Biochemist: The target is an ester cyclase from Haloferax.

Target sequence: MDPIPTAEMKATVRHVEEAVWNGRDPAAFDELATDDFVMHDPMGDRGVDGAREMVQAVLDGTPDLEFTVDDLFAAGDRVAVRYTLEGTNEAPSYLTAEPTGNHWQSSGITIYRFEGDRIAEQWDAFDYFGTMRQLGLIPSEAETDAEGSAGAPA

Starting minibinder: MSEFEKFLAKVLKEAGLEGNSTKRKREYLKVFFEKFKEQVKKSGNKKLKKISLDIAVRFGKIIALNVP

Computed backbone of the complex, before any changes:
């Protein structure tokens, strides 16, 4: 299927990202996805339902979440977006049944592959590890070094 | 086998690192696992109980692949 113009693909991506994150409407993506849509993510491949659930979990835990498009460009049937997510974990979500109160800011890159005017595939590279560190779910480098070198408190 | 050792084995298997853990990987995974257990206790029966061992293993895999 011939791709739509790259300007239209970029506009579609910018619009849906804004609606999903800043508009807090994860379902906005559903109508853009093809029937066989796949999201490739470090947490595993998902369909549109799984993608929506992941977004909802982030939104649930982060009432003040902000999403920023840092770069947006297209070539052929692909659109690439580099973005920043930022907010404070002030509500419960996955792994934070008791909210941490920690502010976090993390970046990522998503590449979307279009078929016509719909999205058939995406590849996500989000910084889950850095986010977990900011939320206190894993040791910081300073904590690990102190425990290893001191053996006991200084 | 302890609960942590069962978790660690599953994480390493799913990460393709069976039998290849380091002290640093174990330290990071141990901290994460203990925090996960505390969150499960605190959640009670609420909607947050849908955080499952499968979800914990997926985050564990992220840790294992990012810690040398």
């Amino acid at each position: 299927m011939d791709p739509i113009p790259t300007a239209e693909m970029k506009a579609t991506v910018r619009h849906v990202e804004e609606a999903v994150w800043n508009g807090r409407d994860p379902a906005a993506f559903d109508e853009l996805a093809t029937d066989d849509f796949v999201m490739h993510d470090p947490m595993g491949d998902r369909g549109v339902d799984g993608a929506r659930e992941m977004v909802q979990a982030v939104l649930d835990g982060t009432p003040d979440l902000e999403f920023t498009v840092d770069d947006l460009f297209a070539a052929g049937d692909r659109v690439a977006v580099r973005y920043t997510l930022e907010g404070t974990n002030e509500a419960p979500s996955y792994l934070t049944a008791e909210p941490t109160g920690n502010h976090w800011q993390s970046s990522g890159i998503t590449i979307y592959r279009f078929e016509g005017d719909r999205i058939a595939e995406q590849w996500d590279a989000f910084d889950y590890f850095g986010t977990m560190r900011q939320l206190g779910l894993i040791p910081s480098e300073a904590e690990t070094d102190a425990e290893g070198s001191a053996g006991a408190p200084a | 086998m302890s609960e942590f050792e069962k978790f660690l084995a599953k994480v390493l298997k799913e990460a393709g690192l069976e039998g290849n853990s380091t002290k640093r990987k174990r330290e990071y995974l141990k901290v994460f696992f203990e925090k996960f257990k505390e969150q499960v206790k605190k959640s009670g029966n609420k909607k947050l109980k849908k955080i499952s061992l499968d979800i914990a293993v997926r985050f564990g895999k992220i840790i294992a692949l990012n810690v040398p």

Structural biologist: The structures and binding effects are all computed, so experiments might show something different.

Biochemist: What does E27→K + R58→K do to the binder?

Structural biologist: Predicted affinity is higher, and this becomes the template for further mutations. Binder R58, in helix 3, hydrogen-bonds to the backbone of target M43 but sits near the target's positive R46. Lysine loses that bond, still rests against M43 and avoids the close approach, which probably eases repulsion. Position 27 has no lasting contact in this comparison.

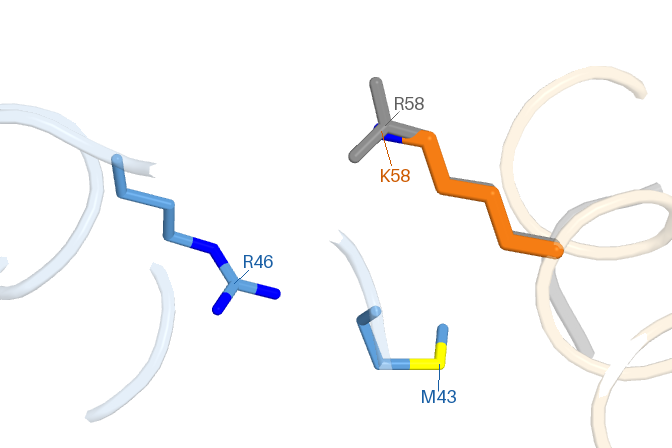
Binder R58→K beside target M43 and R46, with the old side chain gray, the new one orange and target residues blue. Each close-up shows one of several predicted models, with close polar atoms joined by dashes; a bond that most other predictions lack is treated as absent in the text.

Biochemist: And K27→R + V31→D + I55→L on that template?

Structural biologist: Predicted affinity is far lower, with no reliable binding arrangement. In the template, V31 in helix 2 lies against target I138 and P139, and binder I55 meets target Y94. Putting a charged aspartate on a nonpolar patch is the likeliest problem, although the mutations aren't separated.

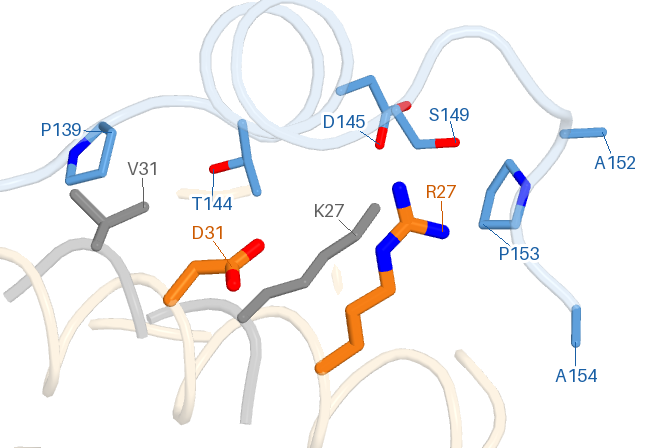
Binder V31→D + K27→R, with target residues including P139, T144 and D145.

Biochemist: What about I51→N + L53→F?

Structural biologist: The pair is predicted to strengthen binding and joins the template. Binder position 51 gives up its contact with target Y94, and position 53 has no stable partner before or after. Elsewhere, binder L48 picks up Y94 and binder K47 forms a salt bridge with target E53, while binder F32 leaves target L95. The benefit may therefore be indirect.

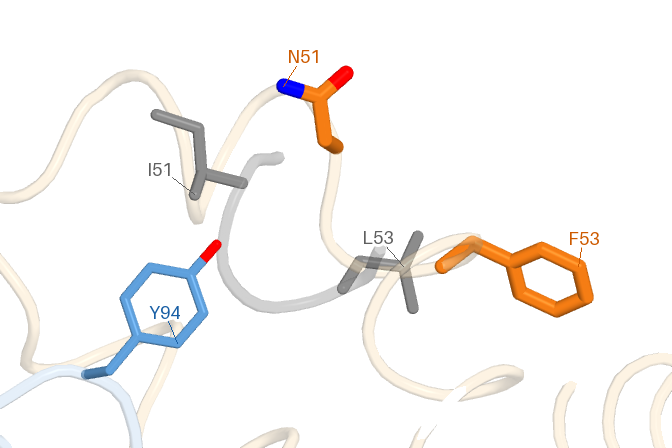
Binder I51→N + L53→F, shown with target Y94.

Biochemist: How does R24→E + K42→R + I55→V compare?

Structural biologist: Predicted affinity is about the same, so the template stays. Arginine at binder position 42 preserves the salt bridge to target E98, valine at 55 still meets target Y94, and position 24 only grazes target T144 either way. Binder I62 loses target Y128, but the mutated positions seem to do their old jobs.

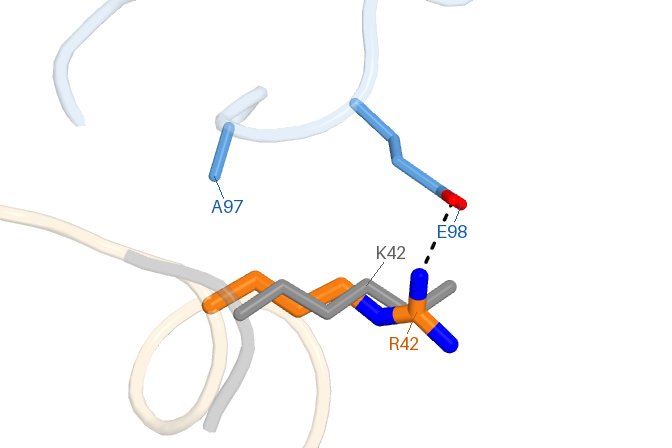
Binder K42→R beside target A97 and E98.

Biochemist: Suppose K42→R + K47→A + I63→Y?

Structural biologist: That is predicted to weaken binding greatly. Binder I63 sits against target M132 and I138; tyrosine leaves M132 and adds target F129 and P139, and the binder shifts. Alanine at 47 also removes the bridge to target E53. Since R42 appears tolerated in the previous design, I suspect tyrosine's bulk, the lost bridge, or both.

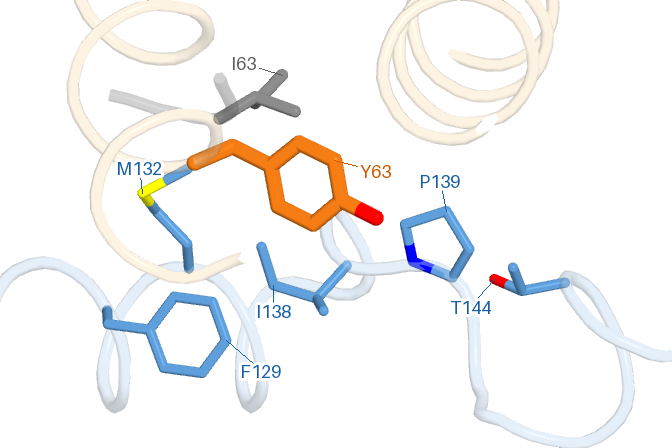
Binder I63→Y among target F129, M132, I138, P139 and T144.

Biochemist: What happens with K49→E + F59→P?

Structural biologist: Predicted affinity is much lower, and the binder can't be placed with confidence. Its K49 has no regular partner on the target, but F59 nestles among target M43, L95 and M132. Proline would remove much of that hydrophobic packing and, lacking a backbone amide hydrogen, probably disrupt helix 3.

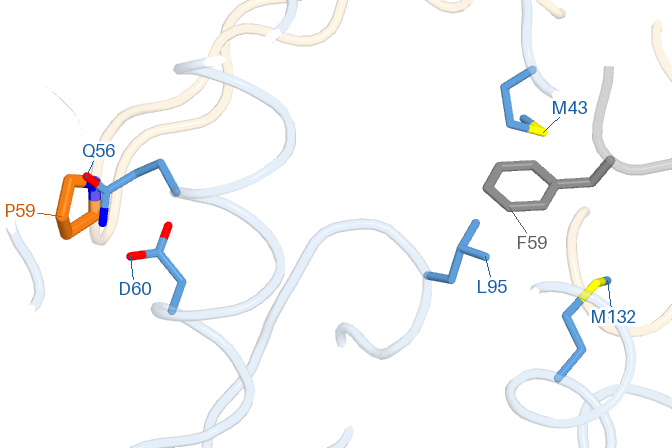
Binder F59→P overlaid on the template's pose, with target residues including M43, L95 and M132.

Biochemist: And V31→F + L48→F + F59→M?

Structural biologist: This design has higher predicted affinity and becomes the template. Binder F31 adds target L137 to valine's contacts with I138 and P139. Binder position 48 moves from target Y94 to T96 and A97, while flexible M59 keeps the old phenylalanine's partners. Binder S43 also gains a hydrogen bond to the backbone of target A97. Some contacts go, including binder F32 with target M132, but a closer fit to the target's loops may outweigh them. No single mutation can take the credit.

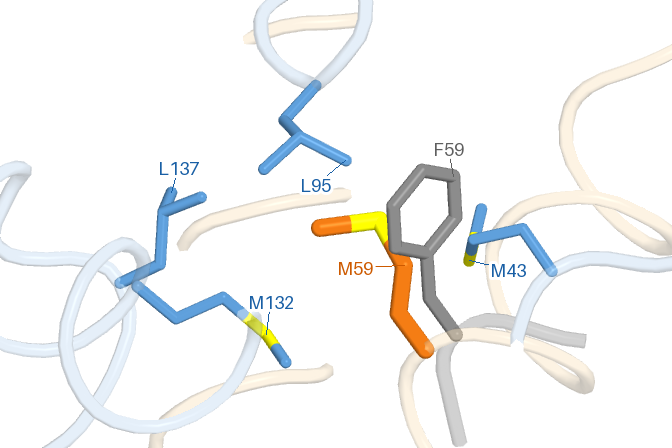
Binder F59→M among target M43, L95, M132 and L137.

Biochemist: From there, what does F31→V + F48→Y do?

Structural biologist: It leaves predicted affinity essentially unchanged, and the template stands. Binder Y48 lies on target T96 and A97 as phenylalanine does. Valine at 31 loses target L137, but binder K35 takes up that contact and hydrogen-bonds to the backbone of target G136. A ring at 31 thus seems dispensable in this setting.

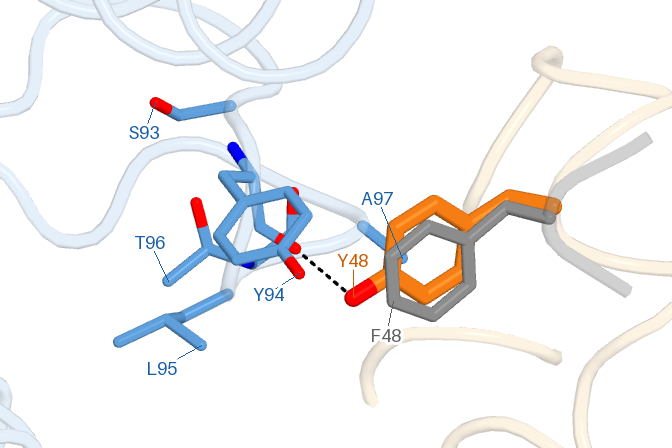
Binder F48→Y beside the target loop from S93 to A97.

Biochemist: How about K35→W + S43→I?

Structural biologist: Binding is predicted to weaken sharply, and no dependable complex emerges. Binder K35 only brushes target G136, whereas S43, in the binder's loop, fits against target A97 and E98. Isoleucine is larger and lacks serine's hydrogen-bonding hydroxyl, so it may not suit that spot. The bulky tryptophan could also interfere.

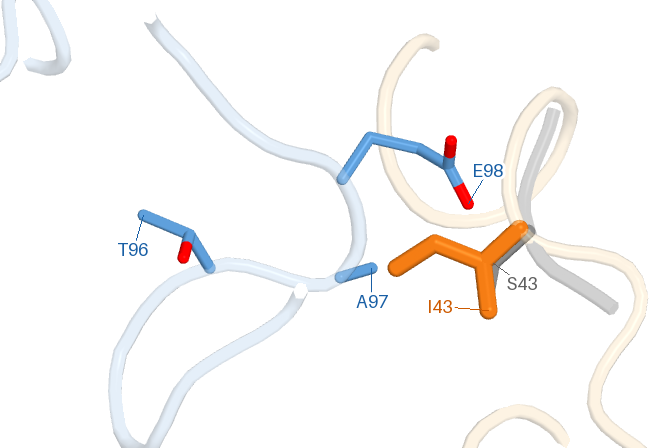
Binder S43→I overlaid on the template's pose, beside target T96, A97 and E98.

Biochemist: What of S43→E + F48→H?

Structural biologist: Predicted affinity is lower. Binder E43 still touches target A97 but loses the backbone hydrogen bond and the contact with target E98, whose negative charge may repel it. Histidine at 48 doesn't hold phenylalanine's place on target T96 and A97. A salt bridge from binder K42 to E98 returns, apparently without making up the difference.

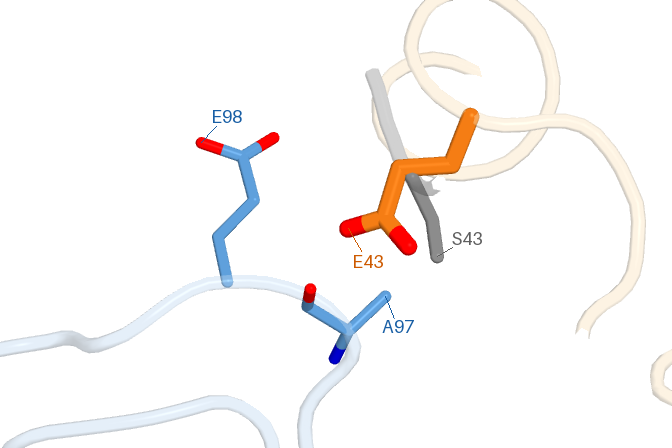
Binder S43→E beside target A97 and E98.

Biochemist: And F32→Y + Q39→L + F48→M?

Structural biologist: Together they give far lower predicted affinity. Binder Q39 hydrogen-bonds to the backbone of target A97, which leucine's side chain cannot do, although it still meets target T96. Binder M48 keeps A97 but loses T96, and Y32 adds target M132. A looser hold on the loop around A97 is a plausible cause, though the tyrosine may contribute.

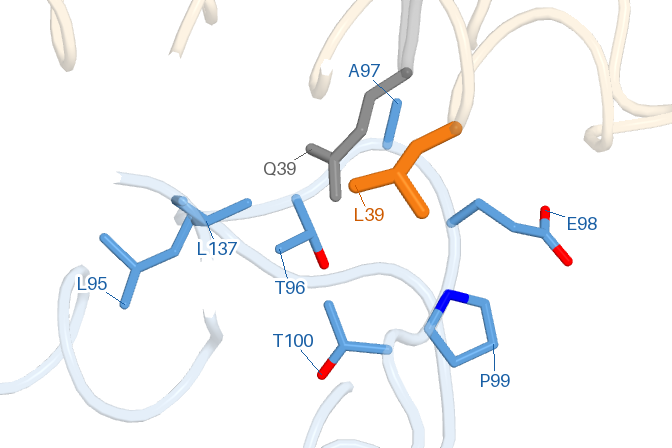
Binder Q39→L, with target residues including T96, A97 and E98.

Biochemist: Where does K47→F + M59→F land?

Structural biologist: Its predicted affinity is lower than the template's. Binder F59 meets the same target residues as methionine, and F47 only skims target E53 and Y94. Contacts rearrange elsewhere: binder F36 and Q39 reach target L95, while binder S43 loses its bond to target A97. That loss may matter, but the mutated positions' own contacts don't explain the result.

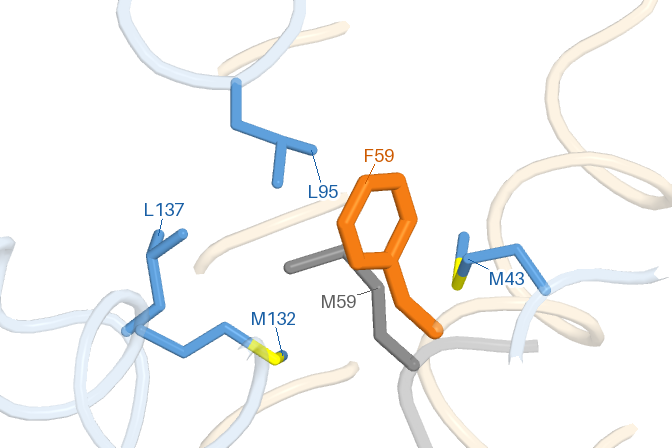
Binder M59→F among target M43, L95, M132 and L137.

Biochemist: What does F31→L + K35→M give?

Structural biologist: Much lower predicted affinity. Binder L31 keeps target P139 but trades L137 and I138 for T144 and E147. Although binder M35 reaches L137, binder Y28, F32 and Q39 lose target F129, L137 and T96, respectively. Helix 2 seems to sit differently, so a hydrophobic residue at 31 doesn't guarantee the fit.

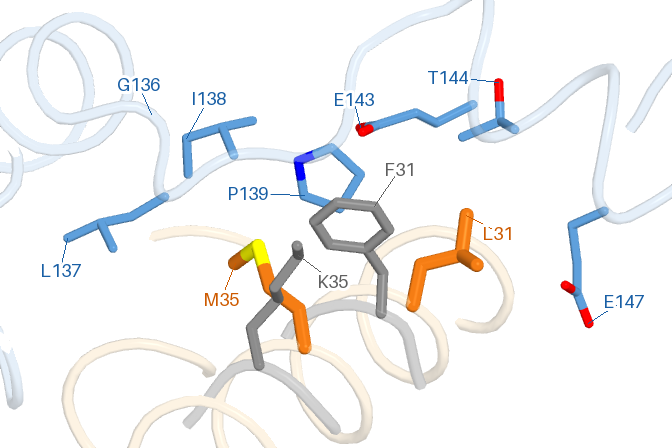
Binder F31→L + K35→M, with target residues including L137, I138, P139, T144 and E147.

Biochemist: And F31→P + K58→N?

Structural biologist: These are predicted to weaken binding. Binder N58 retains the contact with target M43, but P31 touches target P139 and E147, leaving L137 and I138. Nearby binder Y28 loses target F129, I138 and P139. Proline may distort helix 2, at a cost that a new salt bridge between binder K35 and target E143 doesn't repay.

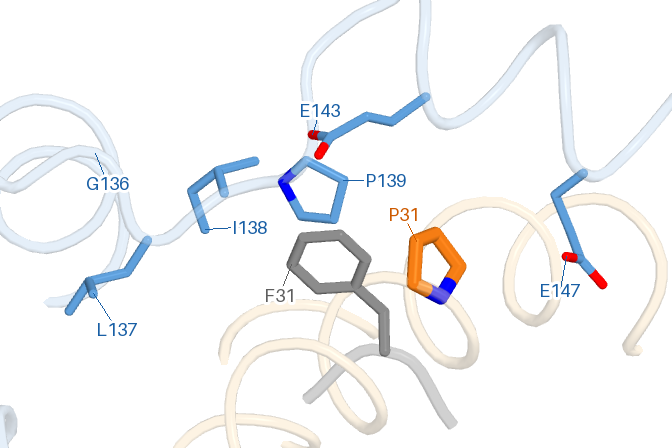
Binder F31→P, with target residues including L137, I138, P139 and E147.

Biochemist: How does F31→H + F32→Y fare?

Structural biologist: Predicted affinity is far lower. Binder H31 keeps target I138 and P139 but loses L137, which position 32 still touches. Binder S43 also lets go of target A97 and E98. Both new rings are more polar and may suit this nonpolar patch poorly, but their effects can't be separated.

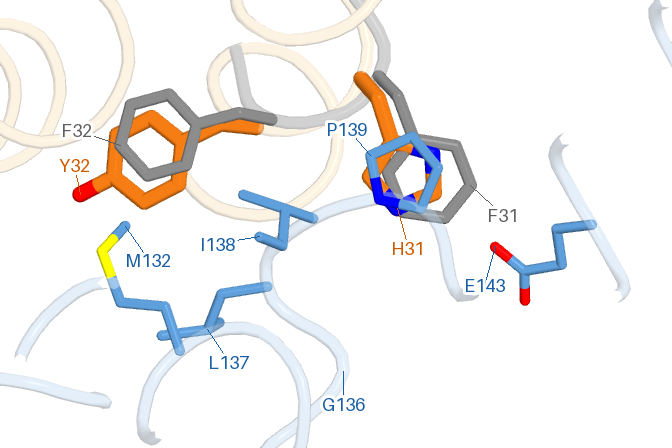
Binder F31→H + F32→Y, with target residues including M132, L137, I138 and P139.

Biochemist: What about S43→L + F48→T?

Structural biologist: Binding is predicted to weaken. Binder L43 loses the backbone hydrogen bond and scarcely reaches target A97, while the short T48 has no sustained contact. Binder F32, F36 and Q39 gain target L95, but that seems a poor substitute for what serine and phenylalanine provide along the same loop.

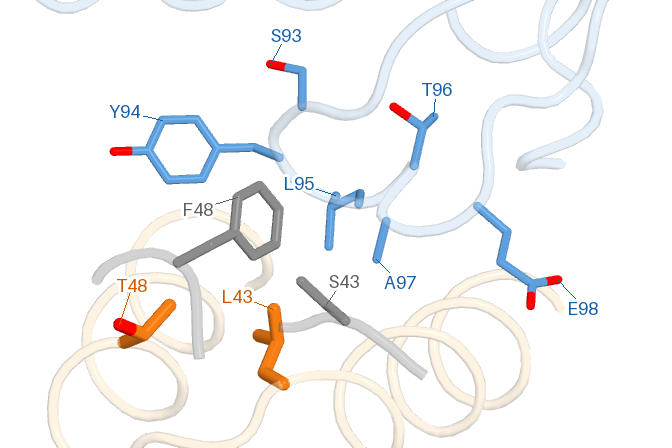
Binder F48→T + S43→L beside the target loop from S93 to E98.

Biochemist: Which design is best overall?

Structural biologist: The template carrying E27→K + V31→F + L48→F + I51→N + L53→F + R58→K + F59→M. Its predicted affinity is far higher than the starting binder's, and its interface is modelled with confidence.

Final sequence: MSEFEKFLAKVLKEAGLEGNSTKRKRKYLKFFFEKFKEQVKKSGNKKFKKNSFDIAVKMGKIIALNVP

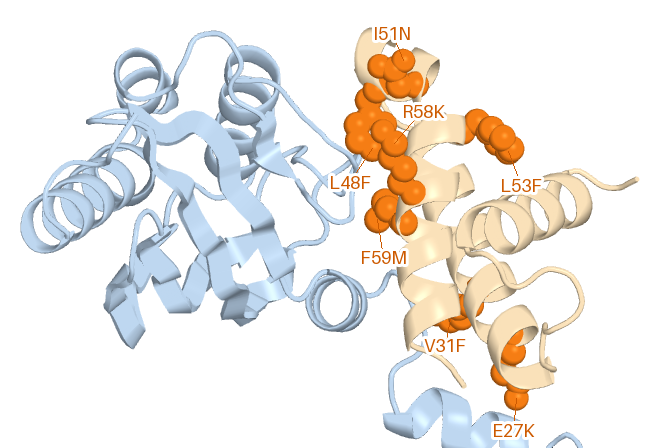
The final complex, with the target pale blue, the binder pale orange and side chains that differ from the start as orange spheres.

Biochemist: So what does this target want from a binder?

Structural biologist: The predictions favor hydrophobic packing with polar anchors beside it. Binder M59, I62 and I63 together cover target M43, L95, F129, M132 and I138, with N66 and V67 also on F129. Binder Y28, F31 and F32 cover the target loop from L137 to P139, and valine also appears acceptable at 31.

Along target T96 to E98, they favor phenylalanine or tyrosine at binder position 48, glutamine at 39 and a small serine at 43 to hydrogen-bond with the target backbone, and lysine or arginine at 42. Near target R46, lysine seems preferable to arginine at binder position 58.

They disfavor proline in the contacting helices, charged or more polar residues at binder positions 31 and 32, larger residues at 43, and tyrosine at 63. Because the mutations come in combinations, each of these preferences remains an inference.